Engineer: The target is a Rieske iron-sulfur protein from Alphaproteobacteria, possibly a single domain of it. The site spans several strands, nearby loops and a short helical stretch.

Target sequence: MSAATRYDVCAAEEVRVGALTPVPFGRATLVLTRLPCGSLRALAGRCPHQGAALQFGCVTGLMEGECDGAIAESRAGEVLRCPWHGFEFDLASGEPVVAPPAARRMRLRFFDVSEEAGRVIVSK

Starting 67-residue minibinder: NKKRYRIARLQLILPDDKEPSEEDVKKFLKSFGIKVKKIKTKKDKKGKFYLVEAEDGNYYAVRKKNQ

This is the structural model for those sequences.
Amino acid sequence: MSAATRYDVCAAEEVRVGALTPVPFGRATLVLTRLPCGSLRALAGRCPHQGAALQFGCVTGLMEGECDGAIAESRAGEVLRCPWHGFEFDLASGEPVVAPPAARRMRLRFFDVSEEAGRVIVSK
Amino acid sequence: NKKRYRIARLQLILPDDKEPSEEDVKKFLKSFGIKVKKIKTKKDKKGKFYLVEAEDGNYYAVRKKNQ
């Protein structure tokens, strides 16, 4: 019934919008972050493309072009860029921002996460 | 009306003393299954990058990884 194991992994104040907070999770590393709305995300620390350590990536917005050649950024704080080749994932859904053929099935792996009494609790 | 389109950013890894050629960029994108339709050089504050229009209709900005 209550089969999930709950882990207290850090203080909630350590997890900030626009930042990637690595925490130990058994023999692996989790990466924690907040969306601009304040919502927590806990994800497996390895990029699904080639296994890069996501803790060394960055949180950014979405690069966009206009017909006049201008380049702009939107959705600040909502995109995770992998540190190796810069693969971009939507932090809310875990899906690639743009899914080229080879990356069509790649997703960030999320764990259930909550904030309880100032602590971040991850369920496995 | 002006329309925005997404540009997927990618970076390729090369030795410190090498700059990416168009062929390097095409080979790199091929590894993602991306077939180049048009490619042109652009420059911004971070330096040179390639703006790519792919056969699939997507756009990519490709530069050398500097970090």
């Amino acid at each position: 019934m209550s089969a999930a194991t709950r882990y207290d992994v850090c203080a909630a104040e350590e997890v900030r919008v626009g930042a990637l907070t690595p925490v130990p999770f058994g023999r692996a590393t989790l990466v924690l972050t907040r969306l601009p709305c304040g919502s927590l995300r806990a994800l497996a620390g390895r990029c699904p493309h080639q296994g890069a350590a996501l803790q060394f990536g960055c949180v950014t917005g979405l690069m966009e072009g206009e017909c006049d050649g201008a380049i702009a950024e939107s959705r600040a704080g909502e995109v995770l860029r992998c540190p190796w080749h810069g693969f971009e994932f939507d932090l809310a859904s875990g899906e690639p921002v743009v899914a080229p053929p080879a990356a069509r099935r790649m997703r960030l792996r999320f764990f259930d996460v909550s904030e309880e009494a100032g602590r971040v609790i991850v369920s496995k | 009306n002006k329309k925005r389109y997404r540009i997927a950013r990618l970076q390729l890894i090369l030795p410190d003393d090498k700059e990416p050629s168009e062929e390097d960029v095409k080979k790199f994108l091929k590894s993602f299954g991306i077939k180049v339709k048009k490619i042109k050089t652009k420059k911004d504050k971070k330096g040179k990058f390639y703006l790519v229009e792919a056969e699939d209709g997507n756009y990519y900005a490709v530069r050398k990884k500097n970090q």

Analyst: The structures and binding changes are computed, reflecting how a model rates each predicted interface rather than any measurement. Each design modifies the best so far, called the parent.

Engineer: The first swaps are R4Q, Q11R and A61K, all on binder strands. R4 forms salt bridges with target E64 and E66, Q11 hydrogen-bonds to the target backbone from P83 to H85, and A61 touches target M63. What happens?

Analyst: They are predicted to weaken binding greatly. No reliable complex emerges, so contacts cannot identify the cause.

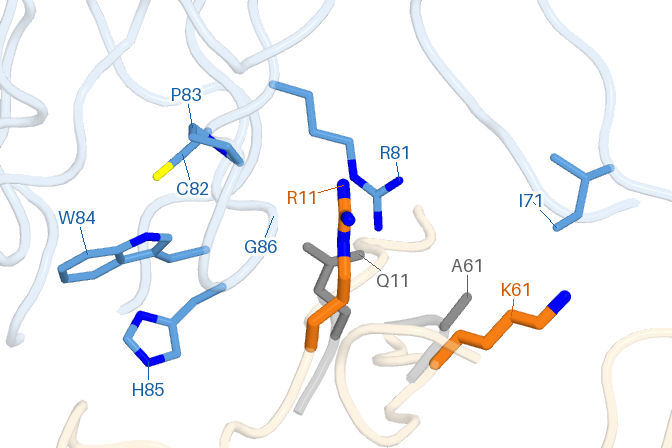
Q11R and A61K near target I71 and R81 to G86, with old side chains gray, new ones orange and target residues blue. Only one of the repeated predictions is pictured each time, with dashes for its possible hydrogen bonds; only those that persist from model to model count as bonds in the text.

Engineer: What about K3Q, R9M and S31G? Loop residue K3 grazes target G65 to C67, and helical S31 has no steady partner. R9, on strand 2, hydrogen-bonds to target T60 and G61 and pairs with E88.

Analyst: This design is expected to be a much weaker binder, with no dependable placement. Losing arginine's polar network may contribute, though that swap isn't isolated.

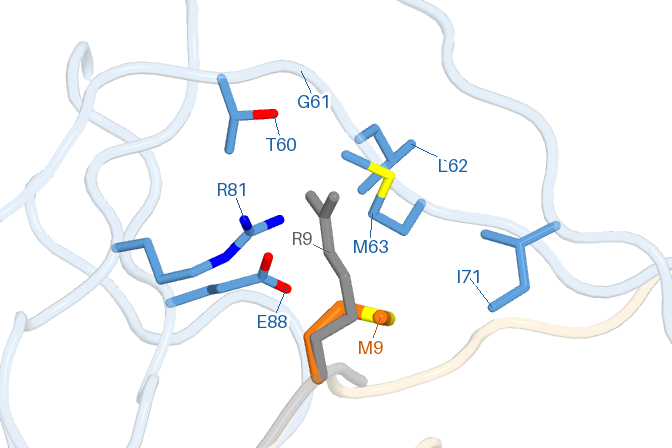
R9M beside target T60, G61, R81 and E88.

Engineer: Next come I13F, I34V and R63E. I13 on strand 2 brushes target W84 and H85, loop residue I34 meets target P100, and R63 on strand 5 lacks a steady contact.

Analyst: These are predicted to strengthen binding, and this becomes the parent. F13 rests against target W84, V34 retains P100, and E63 forms a salt bridge with target R81. Aromatic packing and complementary charge are both plausible contributors.

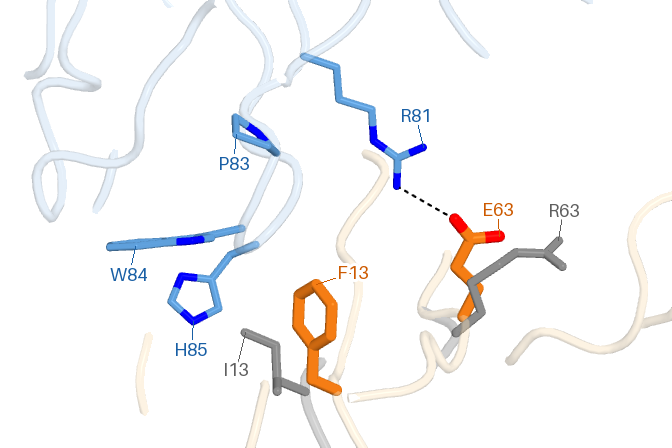
I13F and R63E with target R81, W84 and H85.

Engineer: And R6K with A8G? Both strand residues touch target V98, while R6 also meets L62 and lies near the target's positive R75.

Analyst: The pair is predicted to boost binding and is carried forward. K6 keeps target L62 and V98 without the close approach to R75, while G8 only skims the surface. Reduced repulsion or extra room may explain the gain.

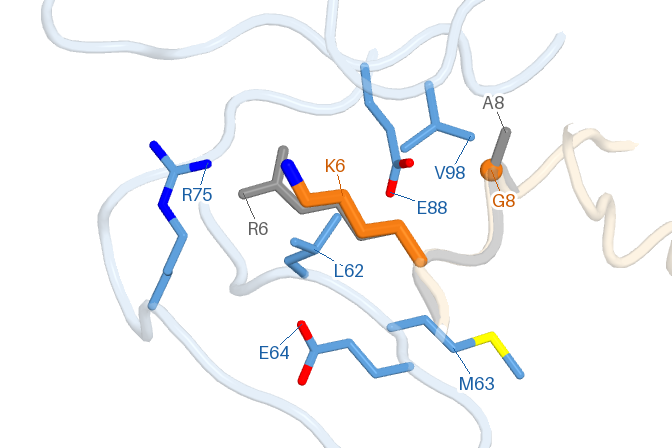
R6K and A8G near target L62, R75 and V98.

Engineer: How do K6F and L10M fare? K6 lies against target L62 and V98, and L10, on strand 2, against target F87.

Analyst: They are predicted to diminish binding sharply. F6 shifts to target E64 and G65, and M10 to H85. Both leave hydrophobic partners, suggesting that shape matters here as well as nonpolar character.

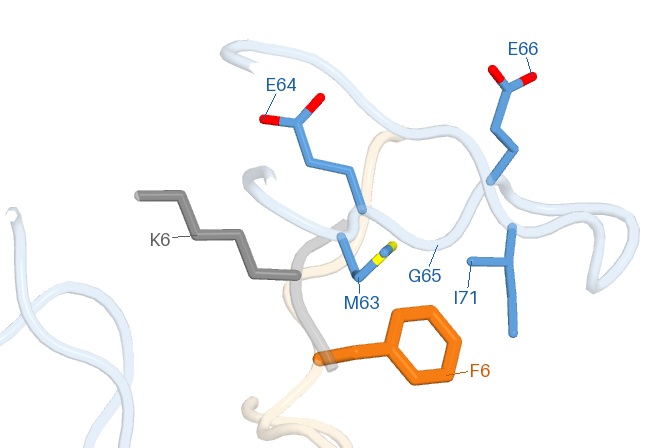
K6F near target E64 and G65, with the old binder overlaid on the new pose.

Engineer: Consider K6R, R9L and F49L. K6 touches target L62 and V98, R9 bonds with target T60, G61 and E88, and F49 on strand 4 covers target M63.

Analyst: This is predicted to bind far more weakly. R6 again approaches target R75, L9 loses the side-chain bonds, and L49 leaves M63. Binder E63 also loses its salt bridge, so several costs probably accumulate.

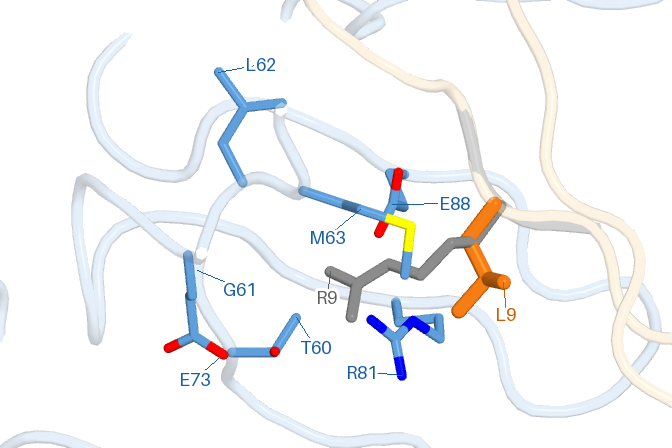
R9L among target T60, G61, R81 and E88.

Engineer: What of L10V and V34R, where the parent touches target F87 and P100, respectively?

Analyst: They are predicted to be very harmful, leaving the binder's position uncertain. Valine may fall short of target F87, and charged arginine may suit the nonpolar proline poorly.

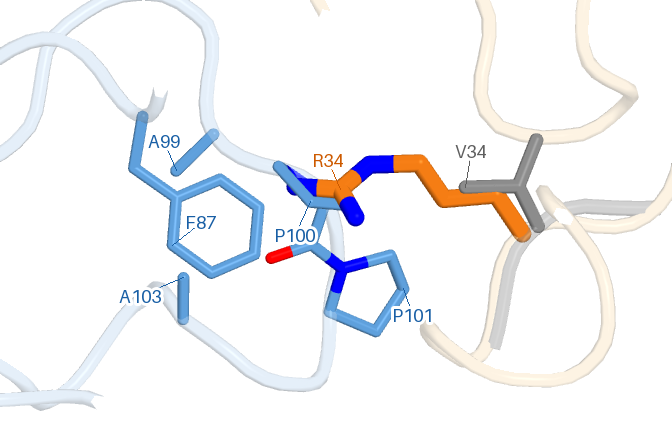
V34R near target F87 and P100, with the variant overlaid on the parent's pose.

Engineer: Now R4Y and G33R. R4 pairs with target E64 and E66, and loop residue G33 just reaches target P101.

Analyst: The design is expected to be a weaker binder. Y4 contacts both glutamates and hydrogen-bonds to E66, while R33 leans on target P101. The lost salt bridges or glycine's lost flexibility could be responsible.

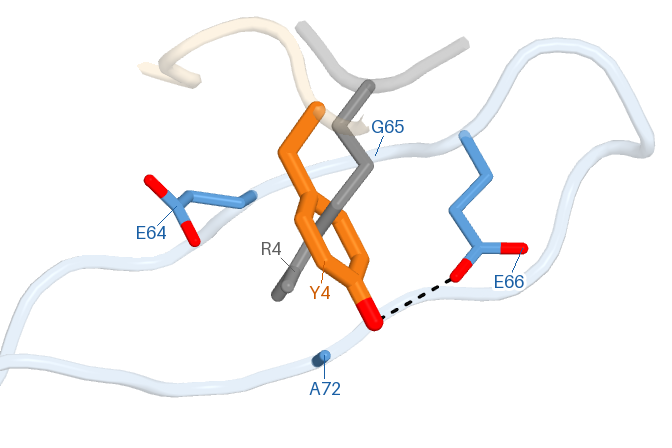
R4Y beside target E64 and E66.

Engineer: What do K6S and I7L do? K6 sits against target L62 and V98. I7, between strands, touches target M63 and E64 and bonds backbone to backbone with M63.

Analyst: They are predicted to weaken binding severely, and no convincing arrangement appears. Serine offers less packing surface and leucine branches differently, either of which might unsettle this segment.

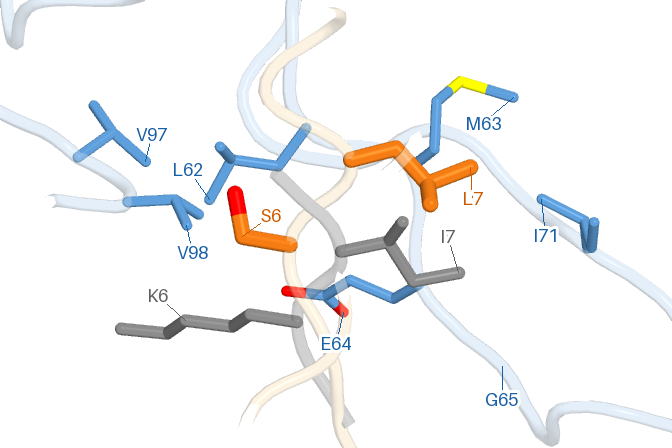
I7L and K6S near target L62, M63 and V98.

Engineer: Suppose I7V accompanies Y60E. I7 has those same partners, while Y60 on strand 5 touches target P100 and hydrogen-bonds to the A99 backbone.

Analyst: That is predicted to bind much more weakly, without a trustworthy pose. Trimming isoleucine and placing a charge by a nonpolar patch are both possible causes.

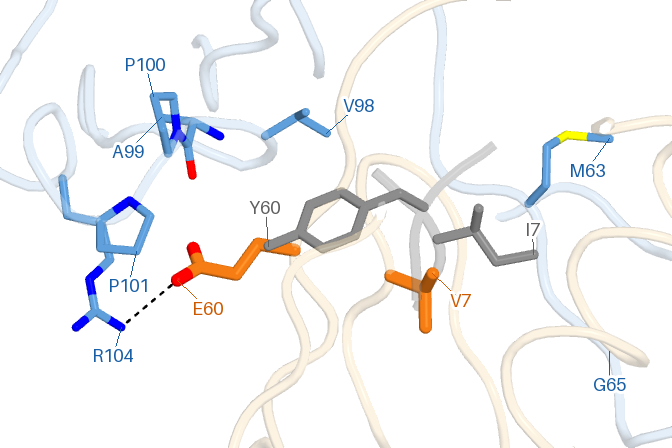
I7V and Y60E with target M63, A99 and P100.

Engineer: Then F13G and F32Y? F13 touches target W84. Helical F32 nestles among target H85, F87, P100 and A102.

Analyst: Together they are predicted to be harmless, and the parent stays. G13 loses its contact, while Y32 meets target H49 and P100 and keeps a backbone bond to A102. The ring at binder position 13 seems dispensable in this setting.

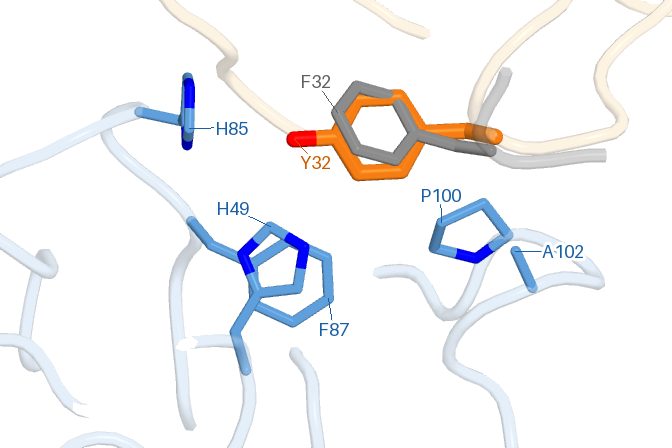
F32Y among target H49, H85, F87, P100 and A102.

Engineer: Take L10I and D56P. L10 contacts target F87, and loop residue D56 forms a salt bridge with target R104.

Analyst: These are predicted to diminish binding. I10 still reaches F87, but P56 has no lasting partner. The missing charge pair, proline's rigidity or isoleucine's branching could each matter.

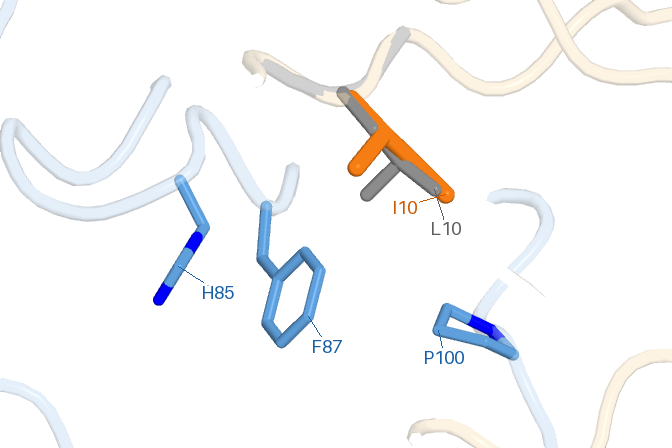
L10I near target H85, F87 and P100.

Engineer: How about R4M, Y5H and F49Y? On strand 1, R4 pairs with target E64 and E66, and Y5 lies over target G65 and E66, with a backbone bond to G65. F49 meets target M63.

Analyst: Binding is predicted to stay about level, so the parent remains. M4 lies along target E64 to E66, H5 preserves the backbone bond, and Y49 retains M63. Packing and backbone pairing may suffice without R4's salt bridges.

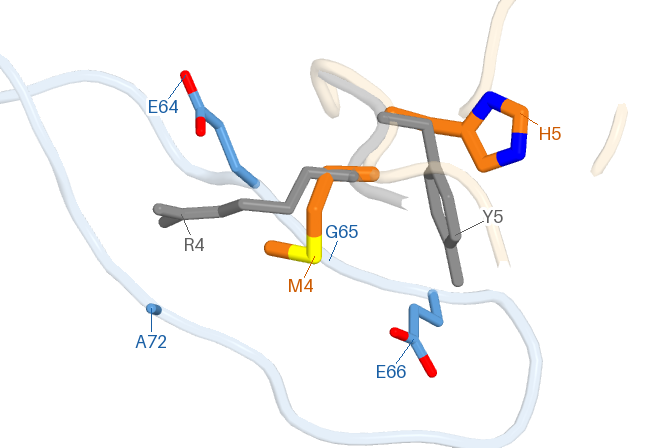
R4M and Y5H along target E64 to E66.

Engineer: And R9F with N58S? R9 has its network with target T60, G61 and E88, and N58 on strand 5 touches target V98.

Analyst: This pair is predicted to be harmless, though it isn't kept. F9 lies against target R81, G86 and E88, while S58 loses contact. A broad ring may compensate for the missing polar bonds, so arginine is not the only option.

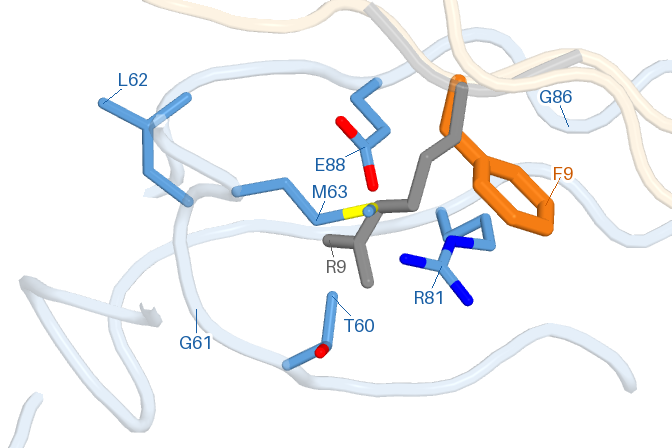
R9F with target R81, G86 and E88.

Engineer: Next are I7Y, K42L and Y60V. I7 contacts target M63 and E64, and Y60 target A99 and P100. K42 on strand 3 touches target I71 and bonds to the G69 backbone.

Analyst: They are predicted to be highly harmful, with no credible docking. Tyrosine might crowd position 7, while the other swaps remove side-chain hydrogen-bond donors.

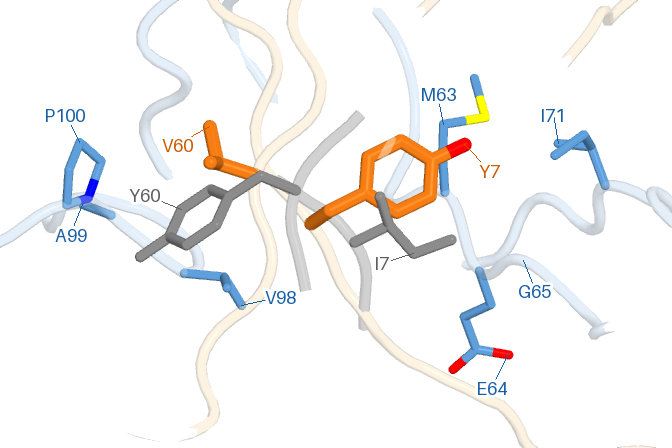
I7Y and Y60V near target M63, E64, A99 and P100.

Engineer: What follows from K3H and N58T? K3 grazes target G65 to C67, and N58 rests on target V98.

Analyst: The design is predicted to bind more tightly and becomes the parent. H3 gains a backbone bond with target C67, while T58 makes only glancing contact. Binder Q11 also regains contacts with target P83 and W84. Longer backbone pairing may help, but neither swap is isolated.

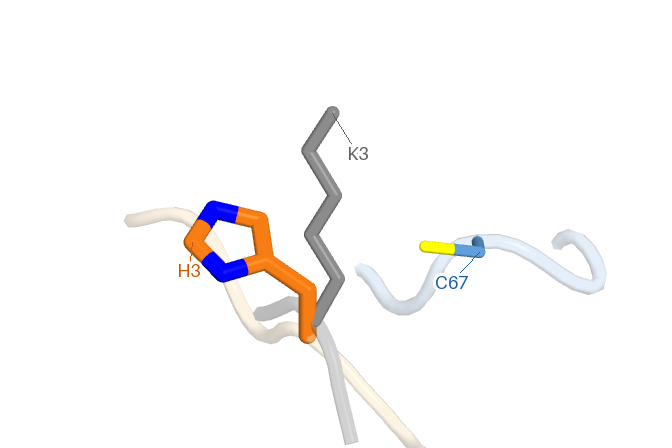
K3H beside target C67.

Engineer: Now G8L, Q11V and F32I. G8 skims target E88 and V98, Q11 bonds along target P83 to H85, and F32 meets target H85, F87, P100 and A102.

Analyst: This is expected to be a far weaker binder. L8 gains packing around target F87 and V98, but V11 keeps only H85, and I32 leaves H85. Binder I7 loses its backbone bond, hinting that bulk at position 8 may displace the chain.

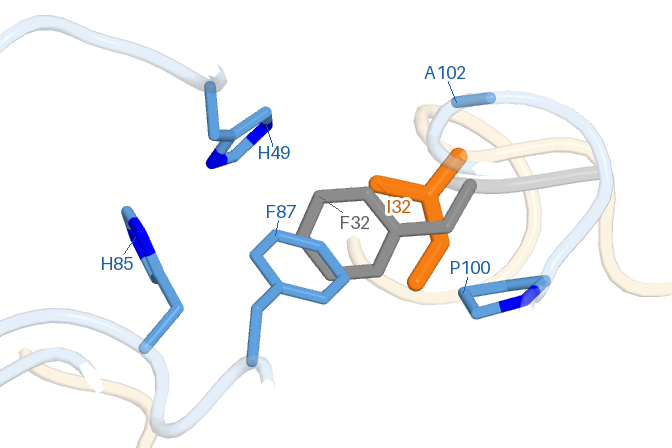
F32I among target H85, F87, P100 and A102.

Engineer: What about R9N and K42N? R9 bonds with target T60, G61 and E88, and K42 with target G69.

Analyst: They are predicted to weaken binding. N9 still bonds to target E88 but misses T60 and G61, and N42 has no steady partner. Asparagine probably lacks the reach.

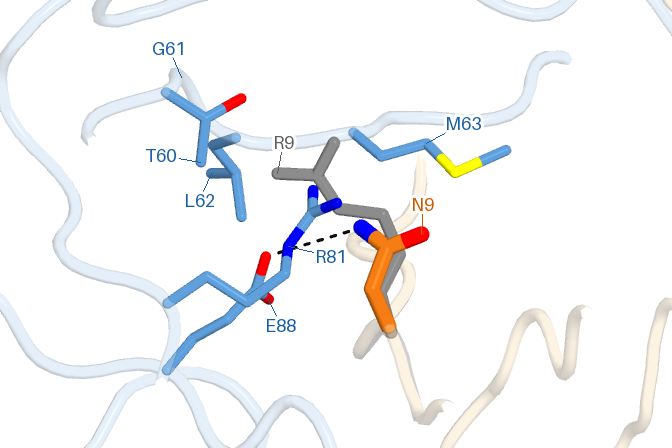
R9N near target T60, G61 and E88.

Engineer: And Y5S, Q11N and A61W? Y5 covers target G65 and E66, Q11 follows target P83 to G86, and A61 touches target M63.

Analyst: These are predicted to be harmful. S5 keeps only its backbone bond, and N11 trades a bond to target P83 for one to R81. W61 meets target M63 while binder F49 loses it, possibly through crowding.

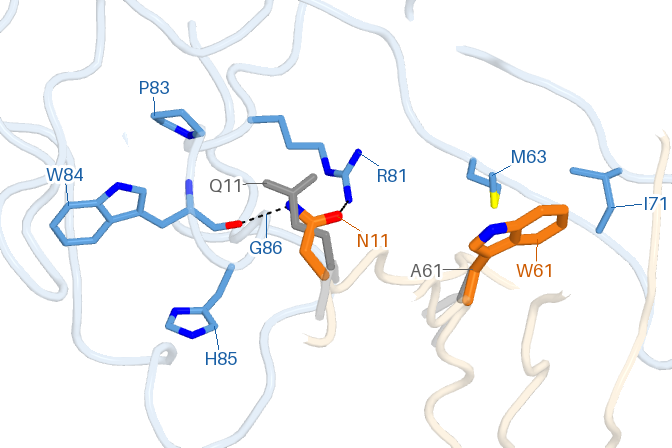
Q11N and A61W with target M63, R81 and P83 to G86.

Engineer: Which design is best overall?

Analyst: The one carrying K3H, R6K, A8G, I13F, I34V, N58T and R63E. It is predicted to bind far more tightly than the start, with a confidently modelled interface.

Final sequence: NKHRYKIGRLQLFLPDDKEPSEEDVKKFLKSFGVKVKKIKTKKDKKGKFYLVEAEDGTYYAVEKKNQ

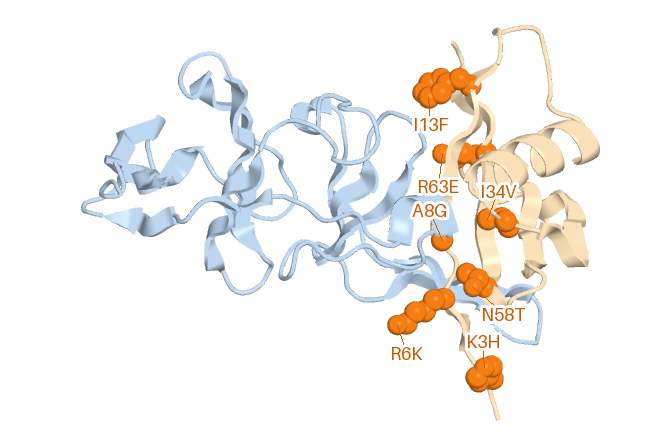
The final complex, with the target pale blue, the binder pale orange and changed side chains as orange spheres.

Engineer: So what does this target want from a binder?

Analyst: The predictions favor backbone pairing from binder positions 3, 5 and 7 to target C67, G65 and M63. They favor hydrophobic packing by I7 and F49 on target M63, L10 on F87, and V34, Y60 and an aromatic residue 32 around P100. Position 9 appears to suit arginine or phenylalanine, and glutamine at 11 reaches along the target's P83 to H85 backbone. Acidic residues at 56 and 63 complement target R104 and R81, while lysine at 6 stays clear of R75.

The predictions disfavor designs that add bulk at binder position 8 or 61, shorten Q11, put charge at 34 or 60, or replace I7 or L10, even with similar side chains. Since every swap comes with others, these preferences remain inferences.